# Fitting a nanobody to a DUF4183 protein

How can one binder cover exposed hydrocarbon while also satisfying the polar groups beside it? That is the problem at this site on a DUF4183 domain-containing protein from Bacillaceae, where leucine and proline lie among threonine, serine and arginine. All structures and binding changes here come from computation, and none was observed experimentally.

Target sequence: MPAELIKLVLSASNTVSGDVNVSTVTDVAPIASRYAANVTALMILGGNTTIPATSFRDDNGNSLAAGGLPVPNTETVVNVYVNGVLQQGGLSTLSANNLLIRASILLGAPVVLEYLNFSNVTSASTATNTLAVDTVIDT

Starting nanobody: QVQLQESGGGLVEAGGSLRLSCLGSGLTSSINIMGWFRQAPGKEREFVASIYWKGGWTNYADSVKGRFTISRDNAKNTVYLQMSSLKPEDTAVYYCAGDSREDPTVWGQGTQVTVSS

In silico complex, binder last:
Amino acid sequence: MPAELIKLVLSASNTVSGDVNVSTVTDVAPIASRYAANVTALMILGGNTTIPATSFRDDNGNSLAAGGLPVPNTETVVNVYVNGVLQQGGLSTLSANNLLIRASILLGAPVVLEYLNFSNVTSASTATNTLAVDTVIDT
Amino acid sequence: QVQLQESGGGLVEAGGSLRLSCLGSGLTSSINIMGWFRQAPGKEREFVASIYWKGGWTNYADSVKGRFTISRDNAKNTVYLQMSSLKPEDTAVYYCAGDSREDPTVWGQGTQVTVSS
Repeated sequence: MPAELIKLVLSASNTVSGDVNVSTVTDVAPIASRYAANVTALMILGGNTTIPATSFRDDNGNSLAAGGLPVPNTETVVNVYVNGVLQQGGLSTLSANNLLIRASILLGAPVVLEYLNFSNVTSASTATNTLAVDTVIDT
Repeated sequence: QVQLQESGGGLVEAGGSLRLSCLGSGLTSSINIMGWFRQAPGKEREFVASIYWKGGWTNYADSVKGRFTISRDNAKNTVYLQMSSLKPEDTAVYYCAGDSREDPTVWGQGTQVTVSS
């Protein structure tokens, strides 16, 4: 009688049970920078006001250099205050060289740029689990 | 103290050119923007052109864009207005103006420009 190979045929069924728990800690501490200027006659043209970077002073009282206005990125919120009143975002256009406001502003009125930078936001997640796998082998 | 003195005005035929100069004294540490305004008889003073002292950015009124050029020579404390393709409507007294970082706008005494047809 010829011998034949006996093949072992196995199948496995797995059942996963338990939970995964995630705890997340987010630290939000934006850095604020403020730049101030007063509107002068040479800044007003055609119903618009253009304030060059060199007309602004920083929080330390120092004048900015040409091109010295920070360029915002996706992590930056820029607020424009005219005479202490926050303006809608569409009123102005900001570049490194100047702030353009699409309105004539009263001479001598203070204009403040406020940059809120969120690049230091951190988030840390810790996961724990009670996962278990039960395996059943069928022959 | 900042003081401004204009020169270069005069009589010119339509289509002609003039170069206005504005010499400043006391400018060296505080001036941020310089420019030109003009006032025709019976009209309000209107903006013509400005130049930022650093960076060299320029701005022009629509009525003069393409015809006038503002420039500066920091070594001479002088701002220039090159006027070309002059029209009778450009007839006015032209005033130089300067802004410092913290002081009110300083004005010159004006120079007459007359454009004949």

Numbering is sequential along each chain, without an antibody scheme. Target residues are labelled as such, and all others belong to the nanobody. Each design is made from and compared with the reference, the best design so far.

## Design 1

What happens with Asn32 to Val in CDR1 and Asp103 to Asn in CDR3?

Result: The pair is expected to enhance affinity greatly and becomes the reference. Asn32 hydrogen-bonded to target Thr54 and Ser55, whereas valine rests against both and reaches target Pro52, plausibly a better match for hydrocarbon. Position 103 makes no lasting contact either way. Tyr52 and Arg101 gain hydrogen bonds, and neither mutation can be credited alone.

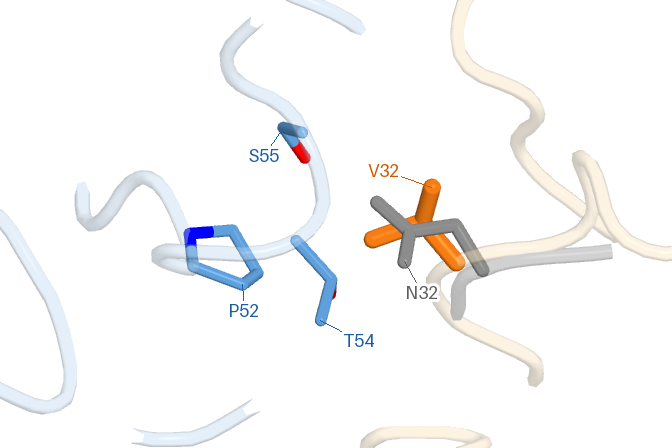
Asn32 to Val beside target Pro52, Thr54 and Ser55, with the old side chain gray, the new one orange and the target blue. The close-ups each come from a single predicted structure, whose polar contacts are dashed; the text goes by what most predictions agree on, which may be fewer bonds.

## Design 2

How do Ile33 to Met and Gly35 to Leu fare?

Result: They are predicted to be very damaging, leaving no reliable binding pose. Ile33 lay against target Leu42 and Pro52, while Gly35 grazed that leucine. Longer side chains may crowd this patch.

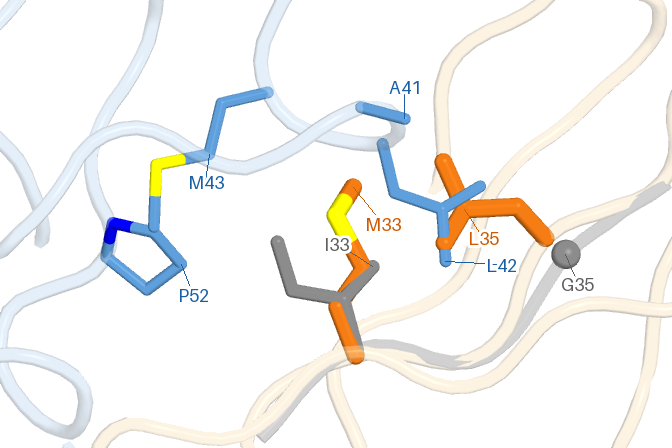
Ile33 to Met and Gly35 to Leu, overlaid on the earlier pose, near target Leu42, Met43 and Pro52.

## Design 3

What does Asn59 to Leu do in CDR2?

Result: This design is predicted to bind much more weakly and cannot be placed confidently. Asn59 only brushed target Leu45, so its contacts do not explain the loss.

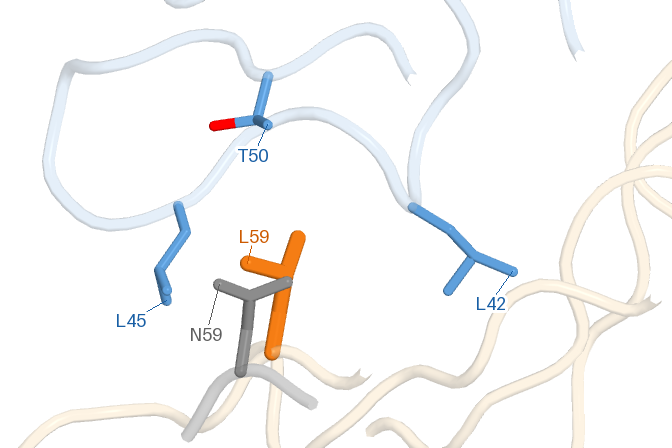
Asn59 to Leu near target Leu42, Leu45 and Thr50.

## Design 4

What follows from Gly98 to Ser and Arg101 to Asp in CDR3?

Result: The pair is expected to hurt badly, and no dependable pose emerges. Gly98 scarcely met target Leu42, but Arg101 hydrogen-bonded to the backbone of target Thr54 and lay along target Ser55, Arg57 and Ser63. Aspartate lacks that reach and cannot donate the bond, a plausible but unisolated cause.

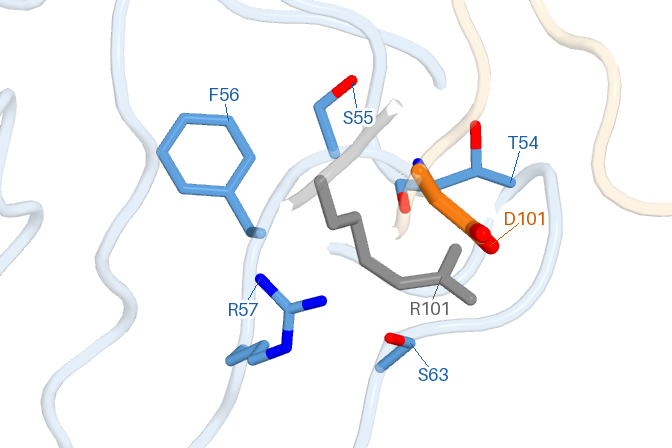
Arg101 to Asp near target Thr54, Ser55, Arg57 and Ser63.

## Design 5

How does CDR1 respond to Val32 to Ile and Ile33 to Leu?

Result: Together they are predicted to be very harmful, with the pose uncertain. Both original residues touched target Pro52, and Ile33 also met target Leu42. The replacements are still hydrophobic, so shape probably matters at one or both positions.

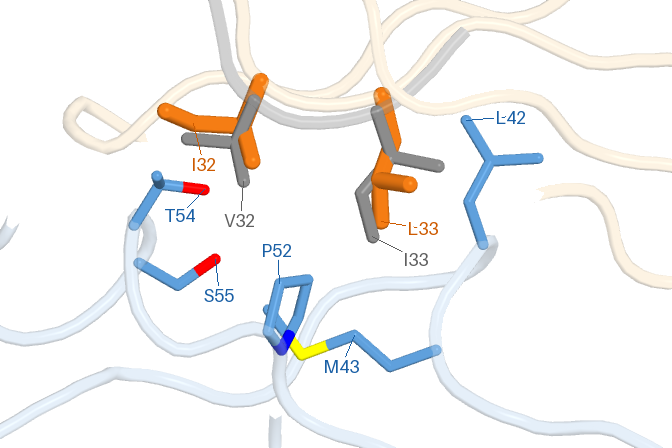
Val32 to Ile and Ile33 to Leu near target Leu42, Pro52 and Thr54.

## Design 6

What about Val32 to Asn with Tyr52 to Phe in CDR2?

Result: The combination is expected to reduce affinity. Asn32 hydrogen-bonds to target Ser55 but gives up valine's packing against target Pro52 and Thr54. Phe52 still touches target Pro52 and Asn98 but lacks the hydroxyl that bonded to the latter. Either loss could contribute.

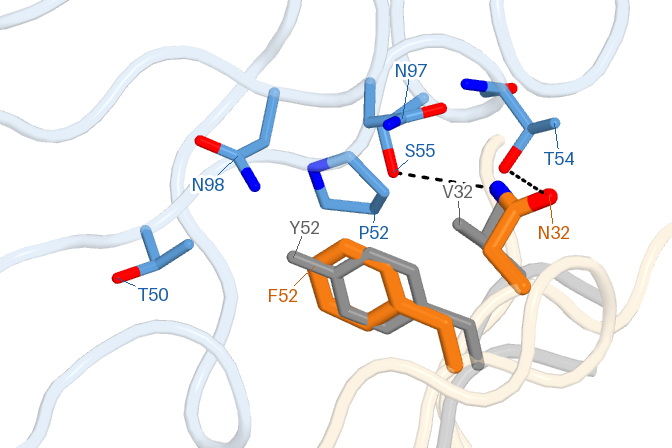
Tyr52 to Phe and Val32 to Asn near target Pro52, Thr54, Ser55 and Asn98.

## Design 7

What is the effect of Lys54 to Asp in CDR2?

Result: It is predicted to be advantageous, giving a new reference. Lysine only skimmed target Ala66, whereas aspartate settles against it. Tyr52 switches its hydrogen bond from target Asn98 to the backbone of target Thr50, and Asn59 meets target Leu45, although Val32 and Asp99 each lose a contact. No salt bridge appears, so the benefit may come from a reseated loop.

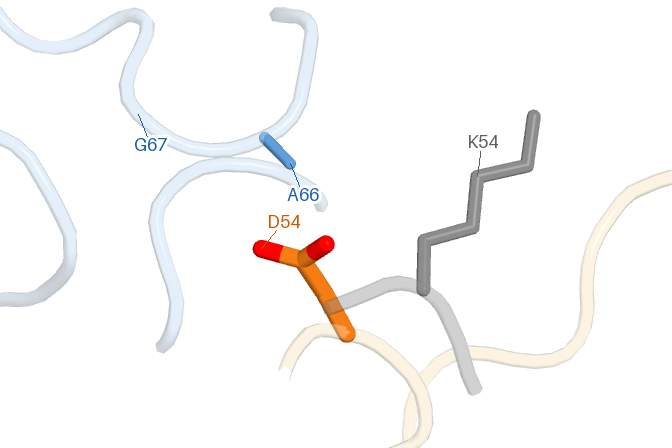
Lys54 to Asp beside target Ala66 and Gly67.

## Design 8

How does Tyr52 to Phe fare alone?

Result: It is predicted to be tolerated, with little change, and the reference keeps tyrosine. The bond to target Thr50 disappears, but the ring stays against target Pro52 and touches target Asn98. The hydroxyl thus seems dispensable, which points to Asn32 as the likelier liability in design 6.

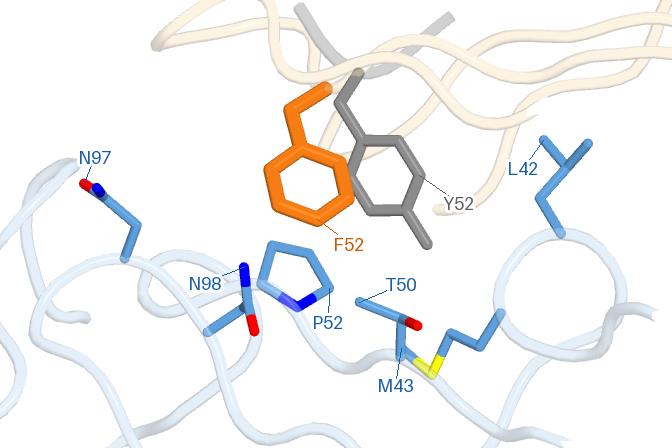
Tyr52 to Phe near target Thr50, Pro52 and Asn98.

## Design 9

What comes of Asp99 to Thr and Thr105 to Gln in CDR3?

Result: This design is predicted to bind more weakly. Thr99 keeps the hydrogen bond to target Thr40 but loses aspartate's packing there and against target Leu42. Gln105 replaces glancing contacts with a bond to the backbone of target Ala41, which apparently cannot compensate. Val32 and Arg101 also slip off target Thr54.

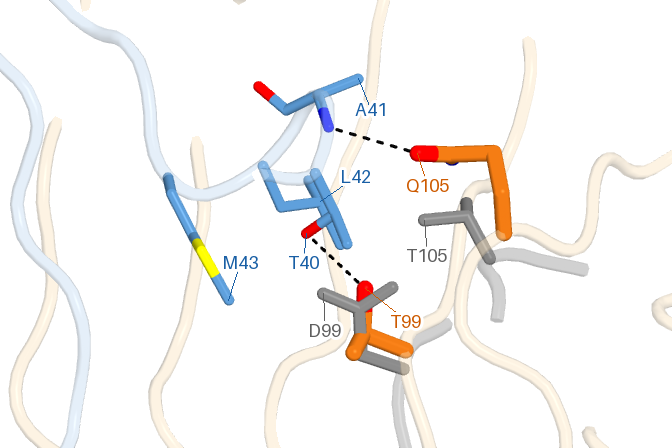
Asp99 to Thr and Thr105 to Gln near target Thr40, Ala41 and Leu42.

## Design 10

What does Val32 to Ile do by itself?

Result: It is predicted to be harmless but brings no clear gain, so valine stays. Isoleucine keeps the contacts with target Pro52 and Thr54 and adds target Ser55. Although the reference has changed since design 5, this casts suspicion on Leu33 there.

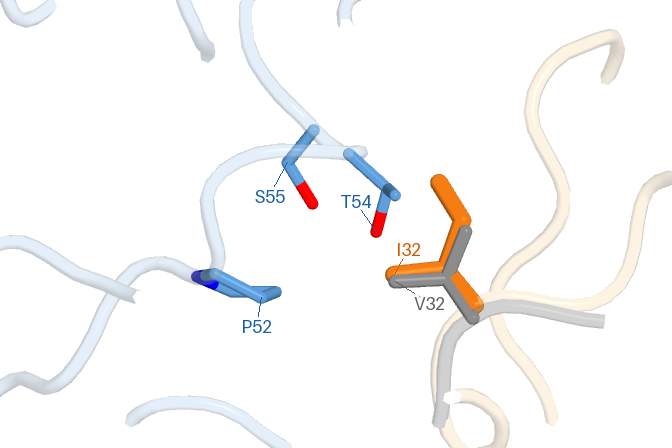
Val32 to Ile beside target Pro52, Thr54 and Ser55.

## Design 11

What happens with Ile33 to Asp and Tyr52 to Arg?

Result: Affinity is expected to fall sharply, and no credible pose remains. Both original side chains covered target Pro52, with Ile33 also against target Leu42. Burying charges on this nonpolar surface would probably cost them favorable contact with water.

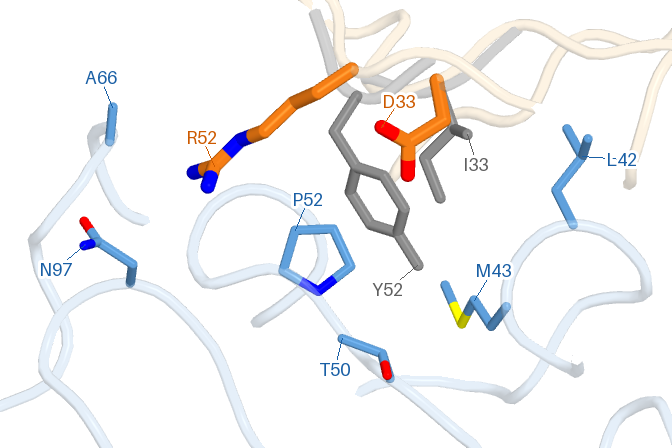
Ile33 to Asp and Tyr52 to Arg, overlaid on the earlier pose, near target Leu42, Thr50 and Pro52.

## Design 12

And Tyr52 to Lys?

Result: The mutation is predicted to be severely damaging, leaving the binding mode unresolved. Tyrosine lay against target Thr50 and Pro52. Since phenylalanine is tolerated, a flat, uncharged ring seems to supply what flexible, charged lysine cannot.

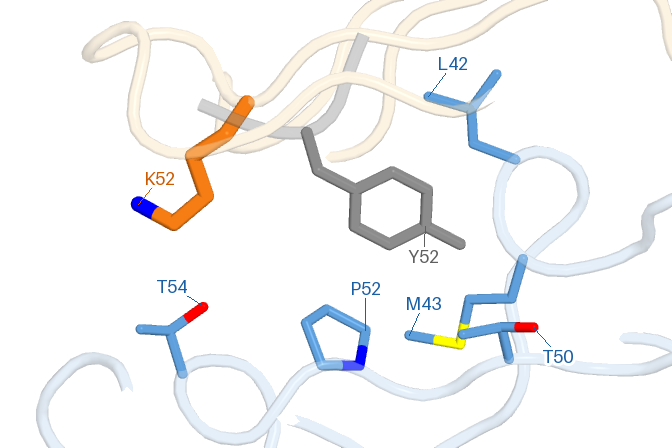
Tyr52 to Lys near target Leu42, Thr50 and Pro52.

## Design 13

How do Ala97 to Tyr and Arg101 to His fare in CDR3?

Result: They are expected to hurt greatly, with no trustworthy pose. Ala97 sat against target Leu42, where tyrosine may not fit. Arg101 touched target Thr54 and hydrogen-bonded to target Arg57 and Leu64, a span histidine may not cover. Either mutation could be responsible.

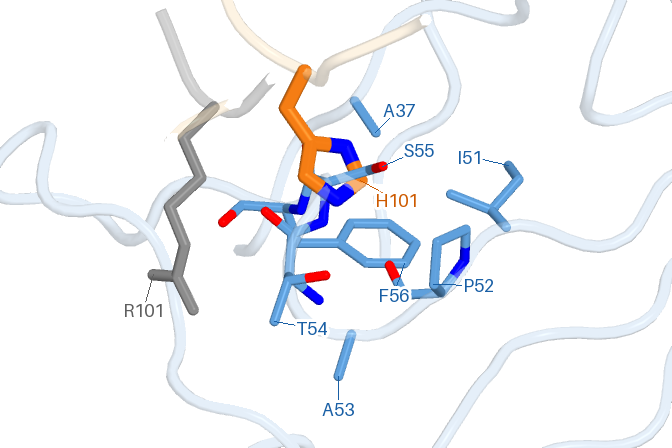
Arg101 to His, overlaid on the earlier pose, near target Pro52, Thr54 and Ser55.

## Design 14

What follows from Gly55 to Asp in CDR2 and Gly98 to Arg in CDR3?

Result: The pair is predicted to be helpful and is carried forward as the reference. Position 55 has no persistent target contact before or after, and Arg98, like glycine, only grazes target Leu42. Trp57 gains contact with target Thr50. Replacing glycines may stiffen the loops, but the contacts explain little.

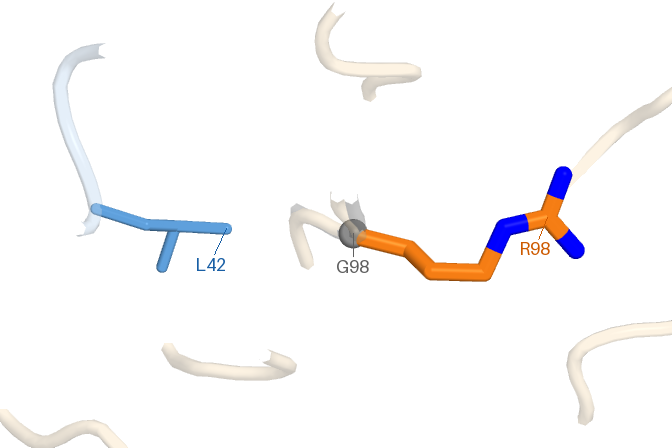
Gly98 to Arg near target Leu42.

## Design 15

What is the effect of Ile33 to Val with Ala97 to Ser?

Result: Much weaker binding is predicted. Both positions still touch target Leu42, but the shorter Val33 no longer reaches target Pro52, and Ser97 brings a hydroxyl to a nonpolar spot. Tyr52 loses its bond to target Thr50 and Trp57 its contact there, suggesting that the disturbance spreads.

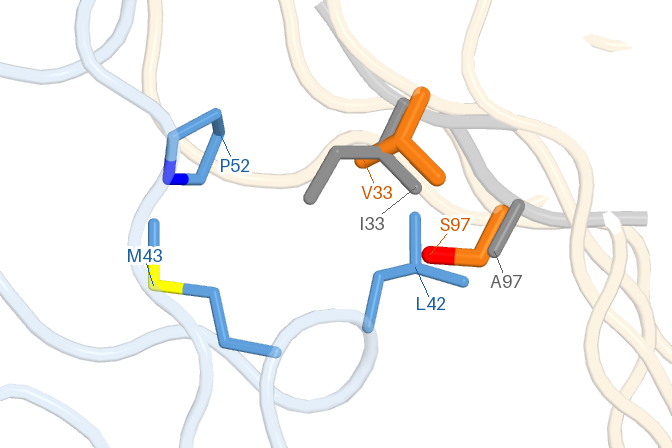
Ile33 to Val and Ala97 to Ser near target Leu42, Met43 and Pro52.

## Design 16

What does Asp99 to Ser do?

Result: It is expected to reduce affinity greatly. Serine keeps the hydrogen bond to target Thr40 but loses target Leu42, as threonine did, while Val32, Asp54 and Arg101 each lose a contact. The bond alone appears insufficient, and aspartate's shape or charge may help seat the loop.

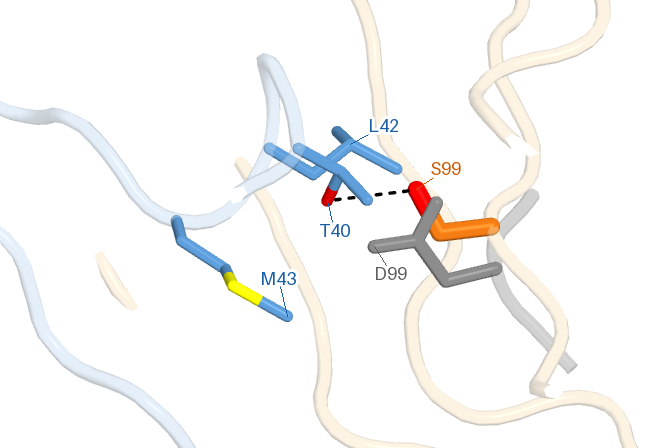
Asp99 to Ser near target Thr40, Leu42 and Met43.

## Design 17

What about Tyr52 to Val and Asp99 to Ile?

Result: This pair is predicted to be very harmful, and no convincing pose is found. Valine removes the ring from target Pro52, and isoleucine's side chain cannot hydrogen-bond to target Thr40. Hydrophobicity alone seems inadequate, though the two effects are not separated.

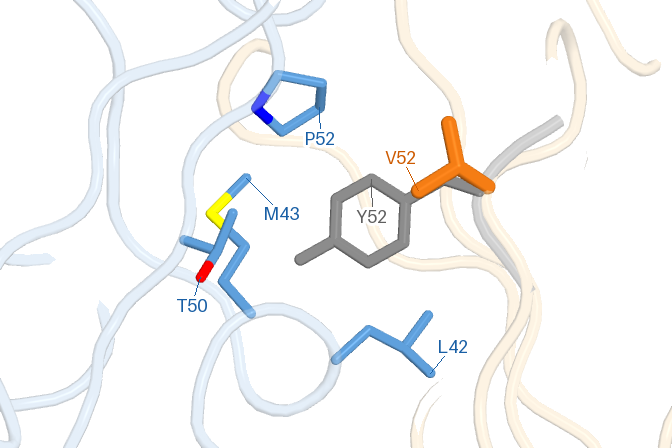
Tyr52 to Val, overlaid on the earlier pose, near target Leu42, Thr50 and Pro52.

## What this target wants

The best overall is design 14, which combines Val32, Asp54, Asp55, Arg98 and Asn103. It is predicted to bind far more tightly than the starting nanobody, with a confidently modelled interface.

Final sequence: QVQLQESGGGLVEAGGSLRLSCLGSGLTSSIVIMGWFRQAPGKEREFVASIYWDDGWTNYADSVKGRFTISRDNAKNTVYLQMSSLKPEDTAVYYCARDSRENPTVWGQGTQVTVSS

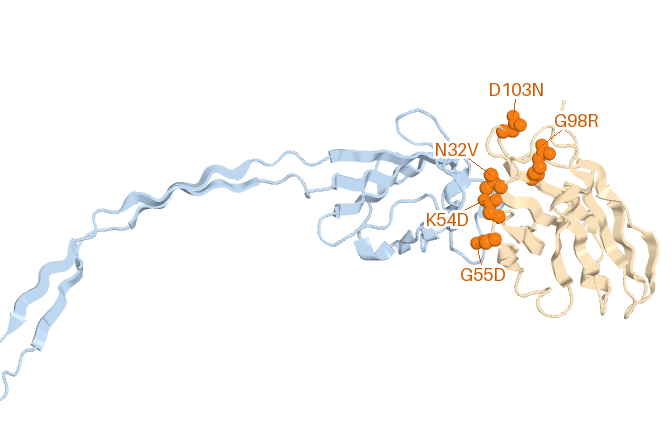
The final complex, with the target pale blue, the nanobody pale orange and side chains that differ from the start as orange spheres.

The predictions favor closely fitted nonpolar cover over target Leu42 and Pro52: valine or isoleucine at 32, isoleucine bridging both at 33, an aromatic ring at 52 and a small alanine at 97. Framework Phe37, Phe47 and Trp107, never varied, extend this cover across target Ala41, Leu42 and Leu45.

Around that core, they favor Asp99 at target Thr40, Asp54 at target Ala66, Asn59 at target Leu45 and a long Arg101 by target Thr54 and Arg57. The evidence for positions 33, 97 and 101 comes only from paired mutations, as does that for Asp55, Arg98 and Asn103, which make little or no contact.

The predictions argue against charge over target Pro52, resizing the side chains at 33 and 97, leucine at 59, and replacements for Asp99 that keep its hydrogen bond but lose its packing.